# Reading a minibinder's interface with a DUF3811 protein, mutation by mutation

The target is a bacterial DUF3811 domain-containing protein.

Target sequence: MKDLTEAEKAEITQLLQKAQANADHTLTNGERNKIREEGRLKIAADRAKAAKAASALAREKAKERAKNQASPDTFSWSDSVSNKFRSKR

Starting minibinder: SSGRLERLTRRIIRLAERVAASLSLRDMRRLERLVNQFIRAAKKAVDPKRHVDRVRKALMKLMDAVLFKDDRILARVNRLLNKLDAAFPW

Here is the predicted structure of the unmutated complex.
């Protein structure tokens, strides 16, 4: 659990506090460990979702850059260069 | 009862606080030995519950303190808590 952000650490701490407040007994070590594990699994799932979203965004940005690069050079540059060299029209 | 168990309990609480601050494996091993001594003494005692509850609370506090800091210490504290719970299942 060393690599958690402060927000993620606080989330696990809050889960334990809430569980203890709602319990009619002092939670055992086993019960506390179960809550910690559930919190860790949720955090891992949230990180996986974020990584997937970041990857998808990066792919969209790469597509946008490629489209912009191809569009100006393909349509405008070729026609413009041709006209300059020929000077005909 | 109020003698040796009380002295062991106080030492365990202080050493647990030292482990939380130092993250020293040497201090952790000392804590393990002291808790083992405590368990043996508590099993012979007439009314160990109050002392056992205090030791359990101190170890739970230590576990919370090291949860995000040191996996080696965390694993050892977890084993100690499981041992204490097995010895005194109330």
């Amino acid at each position: 659990m060393k690599d958690l952000t402060e927000a993620e650490k606080a989330e696990i701490t809050q889960l334990l506090q809430k569980a203890q407040a709602n319990a009619d007994h002092t939670l055992t070590n086993g019960e506390r460990n179960k809550i910690r594990e559930e919190g860790r699994l949720k955090i891992a799932a949230d990180r996986a979702k974020a990584a997937k979203a970041a990857s998808a965004l990066a792919r969209e940005k790469a597509k946008e850059r490629a489209k912009n690069q191809a569009s100006p050079d393909t349509f405008s540059w070729s026609d413009s260069v041709s006209n300059k060299f020929r000077s005909k029209r | 009862s109020s003698g040796r168990l009380e002295r062991l309990t106080r030492r365990i609480i202080r050493l647990a606080e030292r482990v939380a601050a130092s993250l020293s494996l040497r201090d952790m091993r000392r804590l393990e030995r002291l808790v083992n001594q405590f368990i043996r003494a508590a099993k012979k005692a007439v009314d160990p519950k109050r002392h056992v509850d205090r030791v359990r609370k101190a170890l739970m506090k230590l576990m919370d303190a090291v949860l995000f800091k040191d996996d080696r210490i965390l694993a050892r504290v977890n084993r100690l808590l499981n041992k204490l719970d097995a010895a005194f299942p109330w």

Every structure and binding effect here is a computer prediction, not a measurement.

## 1. K69L/D70Y/N82H

For K69L/D70Y/N82H, the predicted call is far worse than the starting design.

Of these binder residues, only Asn82 on helix 4 has a clear role, a hydrogen bond to target Asn29. In the preceding loop, Lys69 just grazes target Lys2 and Asp70 has no lasting partner. The mutant cannot be placed reliably on the target, so its new contacts are unknown. Losing the hydrogen bond is a plausible cause, though the loop mutations could share the blame. The starting design stays.

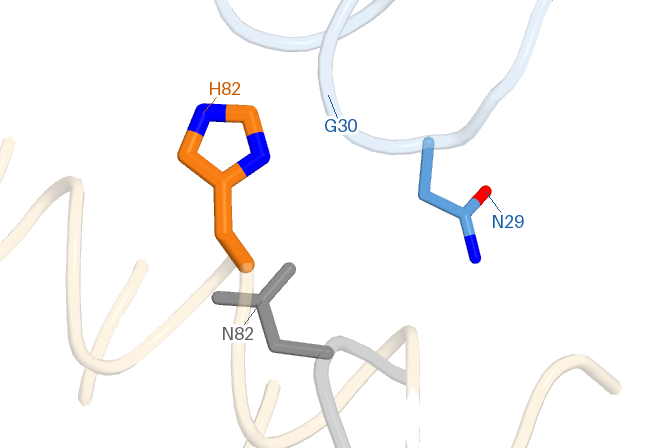
N82H near target Asn29 and Gly30, with the old side chain in gray, the new one in orange and target residues in blue. Only one of the repeated predictions is pictured each time, with dashes for its possible hydrogen bonds; some don't hold up in repeat predictions, and the text doesn't count them.

## 2. W90A

Introduced into the starting design, W90A produces essentially no change in predicted binding.

Trp90 is the binder's last residue, and neither it nor the alanine keeps up any contact with the target. That probably explains why such a large ring can go without consequence. The mutation is not carried forward from this candidate.

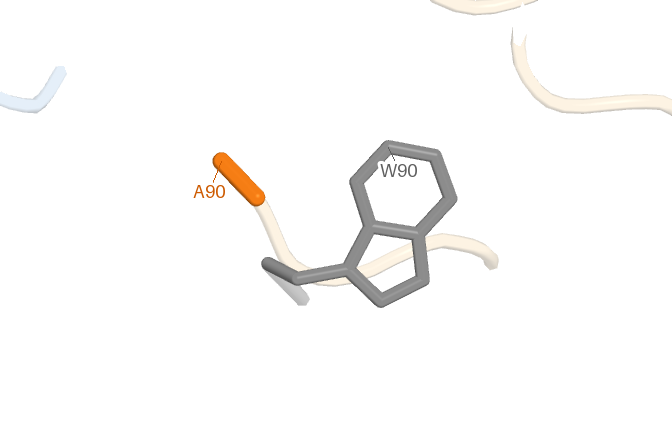
W90A, with no target residue close enough to be drawn.

## 3. D64Y/L67D/F68Y

Introducing D64Y/L67D/F68Y into the binder sharply decreases its predicted affinity.

Binder Asp64, on helix 3, forms salt bridges with target Arg32 and Arg36. In the following loop, Leu67 rests against target Met1 and Arg36, while Phe68 nestles among target Met1, Leu4, Lys9 and Ile12. A tyrosine at 64 cannot supply the negative charge that pairs with the arginines, which may be part of the trouble. With three simultaneous changes and no trustworthy model of the new complex, their effects cannot be separated. None is kept.

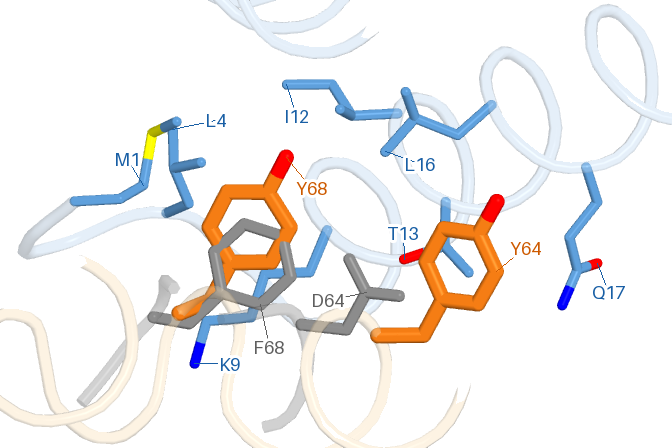
F68Y and D64Y with target Met1, Leu4, Lys9, Ile12, Thr13, Leu16 and Gln17.

## 4. F68L

F68L gets a computed verdict of much worse than the starting design.

Leucine keeps binder position 68 hydrophobic, yet the candidate has no dependable bound arrangement. The patch formed by target Met1, Leu4, Lys9 and Ile12 seems to ask for more than a greasy side chain. A broad, flat ring can lie against both the nonpolar residues and the carbon stretch of the lysine, an area the smaller leucine may fail to cover. Phe68 stays.

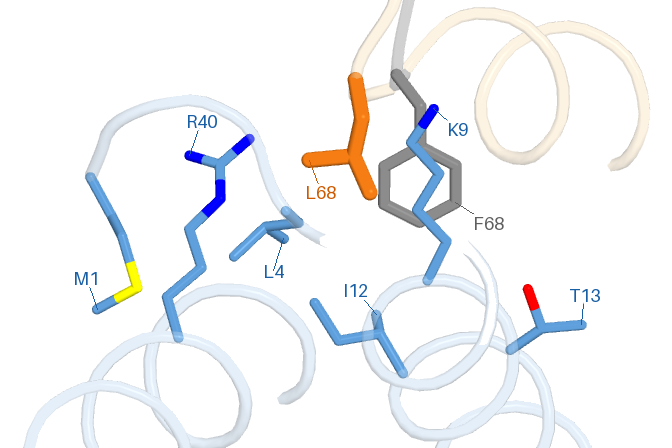
F68L with target Met1, Leu4, Lys9, Ile12, Thr13 and Arg40.

## 5. N82E

Made in the starting design, N82E produces a large loss in predicted binding.

This time binder Asn82 changes alone, and the binder's position on the target again becomes uncertain. Asparagine's amide can both donate and accept hydrogen bonds, making it a natural partner for target Asn29. Glutamate is longer, charged and only an acceptor. Together with the histidine in candidate 1, this suggests that the site depends on the size and bonding pattern of a short amide. Asn82 is retained.

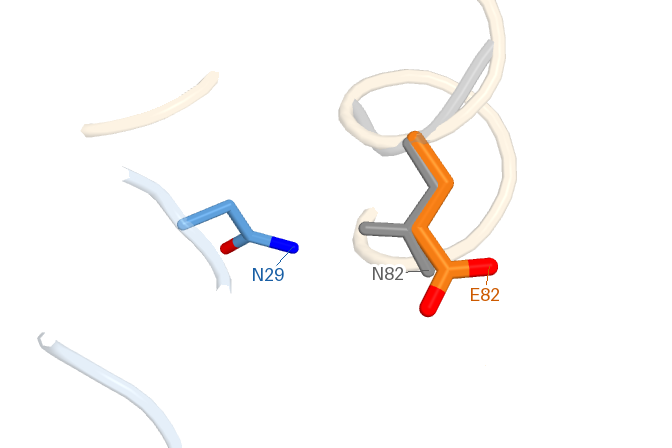
N82E beside target Asn29, with the variant laid onto the earlier design's pose.

## 6. D64L/N78S/D85T

Putting D64L/N78S/D85T into the binder greatly lowers its modelled affinity.

Leucine removes the charge that binder Asp64 offers to target Arg32 and Arg36. On helix 4, Asn78 hydrogen-bonds to target Asn29 and Asn33, and serine may be too short to do the same. Binder Asp85 only brushes target Asn29. No convincing complex emerges, so the first two mutations are suspects on chemical grounds alone. The starting design remains the best design so far.

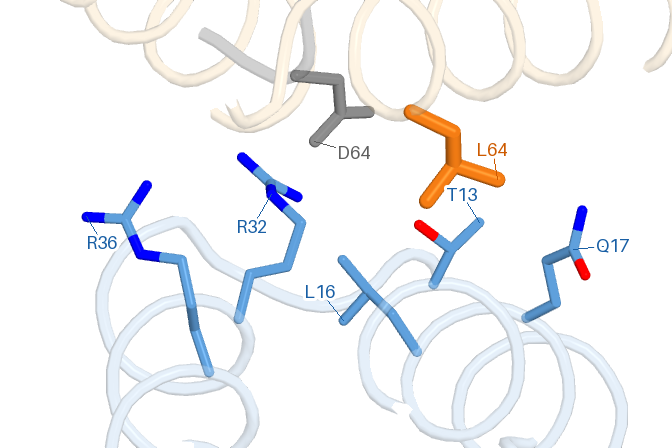
D64L with target Thr13, Leu16, Gln17, Arg32 and Arg36.

## 7. D64S

On D64S, the prediction comes back far worse.

Here the binder residue that bridges target Arg32 and Arg36 changes by itself, and that is enough to leave the binding mode unresolved. Serine is small and polar, so crowding is an unlikely explanation. What it shares with the earlier tyrosine and leucine is the lack of a negative charge, which points to the salt bridges as the important feature. Asp64 stays.

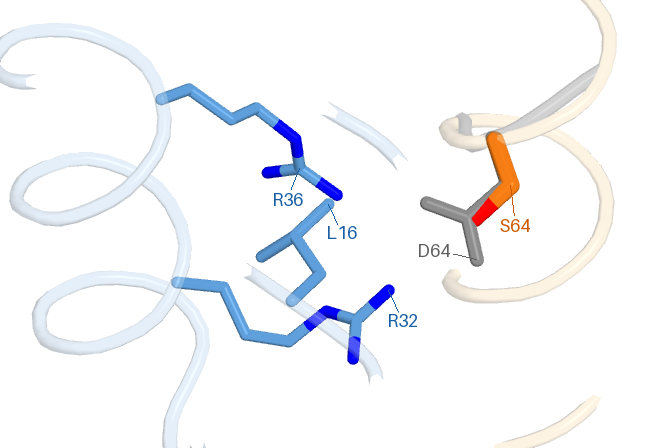
D64S overlaid on the earlier design's pose, with target Leu16, Arg32 and Arg36.

## 8. F68G

Introduced into the best design so far, F68G produces a steep drop in computed binding.

Glycine removes the whole side chain that lies against target Met1, Leu4, Lys9 and Ile12, and it may loosen the binder's loop as well. There is no reliable structure to inspect, but the result agrees with F68L: this patch appears to need a ring. The mutation is dropped.

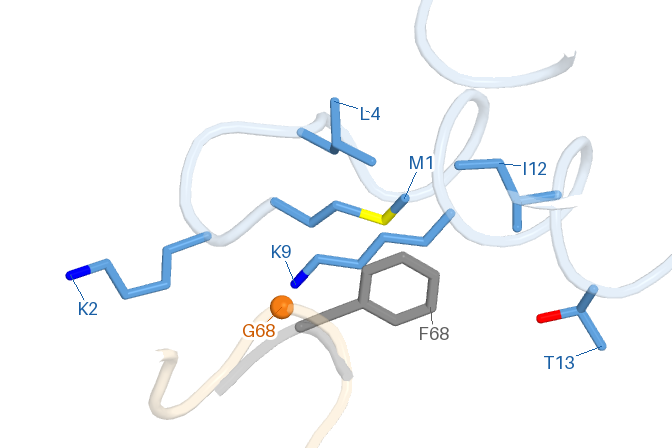
F68G laid onto the earlier design's pose, with target Met1, Lys2, Leu4, Lys9, Ile12 and Thr13.

## 9. D70L/N78F/L81A

Introducing D70L/N78F/L81A strongly decreases the binder's expected affinity.

Phenylalanine's side chain cannot reproduce the hydrogen bonds from binder Asn78 to target Asn29 and Asn33. Alanine trims Leu81, which leans on target Asn29 from helix 4, while Asp70 has no regular contact to lose. The model cannot settle on a placement for this candidate. Both candidates that replace Asn78 fare badly, which hints that it matters, although neither changes it alone. The starting design still stands.

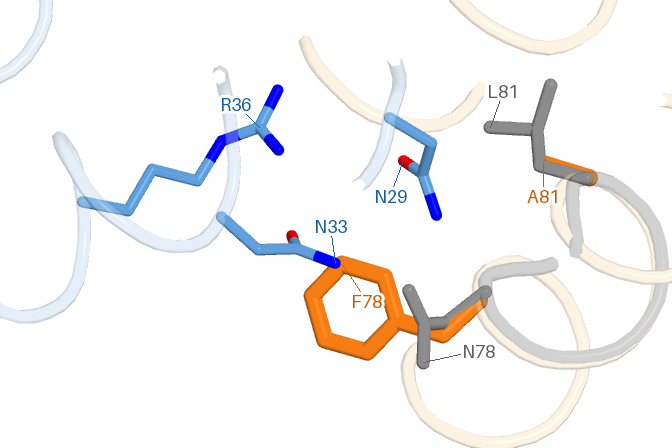
N78F and L81A superimposed on the earlier design's pose, with target Asn29, Asn33 and Arg36.

## 10. L67E/L81G/W90A

For L67E/L81G/W90A, the predicted call is better.

Where binder Leu67 lay against target Met1 and Arg36, Glu67 keeps the Arg36 contact and adds salt bridges to Arg36 and Arg40. Gly81 has only a glancing contact with target Asn29, as does Ala90 with target Thr28. Other contacts shift too: binder Arg56 now meets target Thr26 and Thr28, binder Lys57 meets Thr26, and binder Phe68 loses touch with target Ile12.

A second acid facing the target's arginines is an attractive explanation, especially as W90A alone made little difference, but nothing separates L67E from L81G. All three mutations are carried forward in the new best design so far.

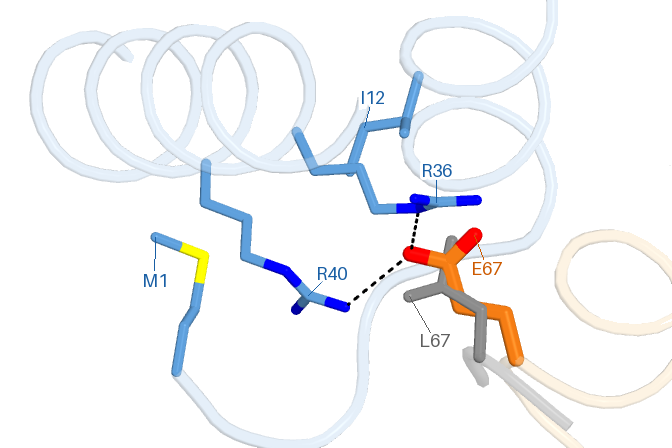
L67E with target Met1, Ile12, Arg36 and Arg40.

## 11. R56K/E67N/F68Y

Added to the best design so far, R56K/E67N/F68Y produces a large loss in modelled binding.

Asparagine cannot maintain the salt bridges from binder Glu67 to target Arg36 and Arg40. Lysine keeps the charge of Arg56, on helix 3, but offers a different shape to target Thr26 and Thr28. Tyrosine adds a hydroxyl to the ring beside target Leu4 and Lys9. The resulting complex is too uncertain to show which change matters, and the set is discarded.

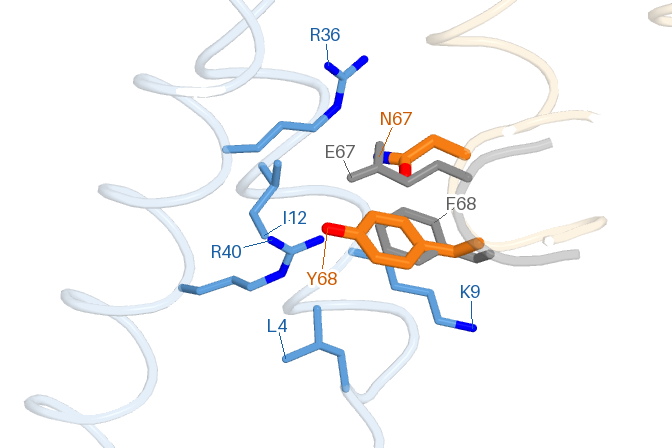
F68Y and E67N with target Leu4, Lys9, Ile12, Arg36 and Arg40.

## 12. F68Y

Introducing F68Y by itself increases the binder's predicted affinity.

Tyr68 sits against target Leu4 and Lys9 just as phenylalanine did, while binder Glu67 loses its close packing with target Arg36. These contacts do not explain the gain, though they fit the idea that position 68 needs an aromatic ring. The result also implies that the loss in candidate 11 involves R56K, E67N or both: a helpful mutation can be hidden by its companions. F68Y joins the best design so far.

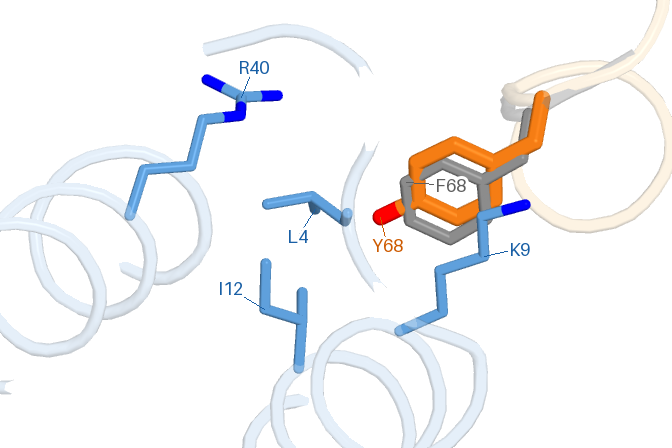
F68Y with target Leu4, Lys9, Ile12 and Arg40.

## 13. R33K/M63Q/Y68L

R33K/M63Q/Y68L draws a computed verdict of far worse.

Binder position 33, on helix 2, makes no consistent target contact with either side chain. On helix 3, Gln63 preserves methionine's contact with target Arg36 and adds hydrogen bonds to Asn29 and Arg36. Binder Leu68 still reaches target Lys9 but loses Leu4.

Since leucine at 68 was also costly in candidate 4, the missing ring is the likeliest cause. M63Q cannot be judged separately, but extra hydrogen bonds evidently do not guarantee a better candidate. None of the three is kept.

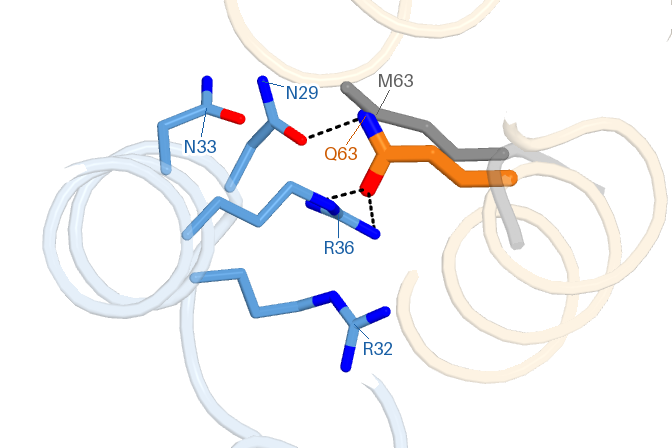
M63Q with target Asn29, Arg32, Asn33 and Arg36.

## 14. R56I

In the best design so far, R56I produces a severe loss of predicted binding.

Binder Arg56 lies along Thr26 and Thr28 in a target loop, and with isoleucine there the binder can no longer be positioned with confidence. The short, branched side chain probably lacks the reach and polarity for that surface. Lysine at this position also belonged to a much weaker candidate, so positive charge alone may not suffice, although that test included other mutations. Arg56 stays.

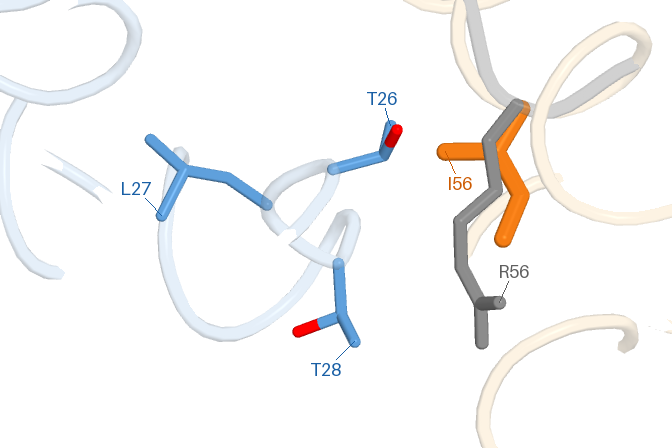
R56I placed on the earlier design's pose, with target Thr26, Leu27 and Thr28.

## 15. Y68R

Introducing Y68R into the binder greatly decreases its computed affinity.

Arg68 still touches target Lys9, but it loses tyrosine's contact with target Leu4 and brings a positive charge close to the lysine's own. Repulsion probably adds to the cost of losing the aromatic ring, a loss shared by the leucine and glycine variants. Tyr68 is retained.

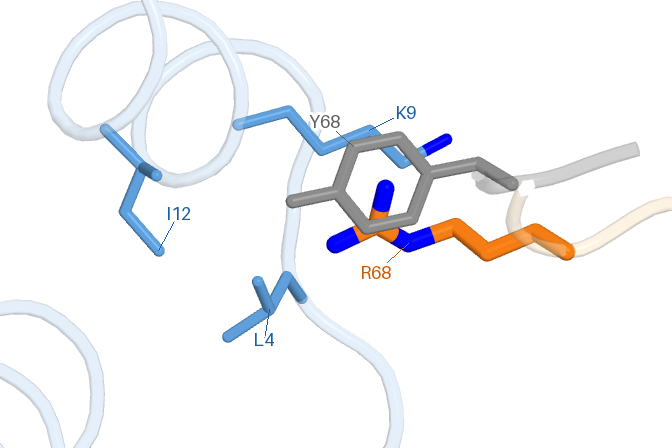
Y68R with target Leu4, Lys9 and Ile12.

## 16. M60N

For M60N, the predicted call is far better.

Binder Met60, on helix 3, rests against target Arg32. Asparagine keeps that contact and adds a hydrogen bond to the backbone of target Leu27. Loops often leave backbone groups free to bond with a partner, and a short amide is well suited to meet one. The mutation comes alone, so it earns the credit, with the new bond as the likely reason. M60N is carried forward.

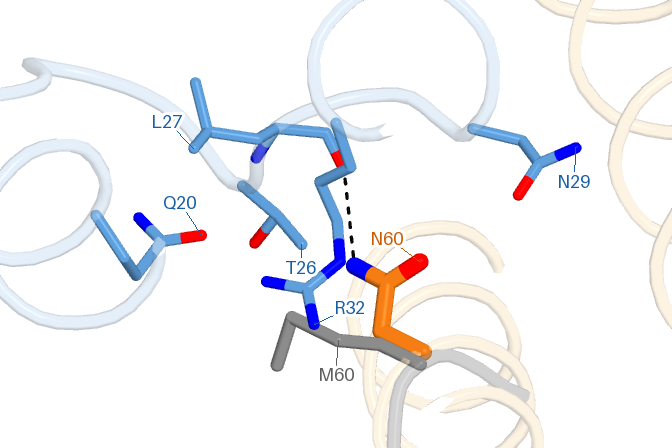
M60N with target Gln20, Thr26, Leu27, Asn29 and Arg32.

## What this target wants from a binder

The best design overall is candidate 16, which carries M60N/L67E/F68Y/L81G/W90A relative to the start. It is predicted to bind far better, and its interface is modelled with confidence.

Final sequence: SSGRLERLTRRIIRLAERVAASLSLRDMRRLERLVNQFIRAAKKAVDPKRHVDRVRKALNKLMDAVEYKDDRILARVNRLGNKLDAAFPA

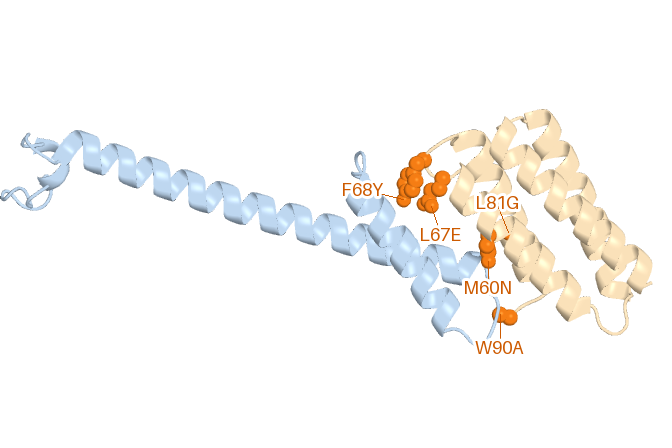
The final complex, with the target in pale blue, the binder in pale orange and side chains that differ from the start as orange spheres.

The predictions favor acids opposite the target's arginines. In the final model, binder Asp64 forms salt bridges with target Arg32 and Arg36, and Glu67 both lies against and pairs with Arg36. The evidence is firmer for Asp64, since position 67 never changes alone. Next door, they favor an aromatic ring at 68 against target Leu4 and Lys9, with tyrosine ahead of phenylalanine.

Around the target's loop and the helix that follows, they favor short amides: binder Asn60 for the backbone of Leu27, Asn78 for Asn29 and Asn33, and Asn82 for Asn29. The binder's long Arg56 covers target Thr26 and Thr28. Binder Asp85 also hydrogen-bonds to the backbone of target Asn29 and Gly30 in the final model, though its contribution, like that of Asn78, is never isolated. Large side chains at binder positions 81 and 90 appear dispensable.

The changes to avoid in the binder, according to these predictions, are a neutral residue at 64, a nonaromatic or positively charged one at 68, isoleucine at 56 and glutamate at 82. More tentatively, they also argue against replacing Asn78 or removing the charge of Glu67.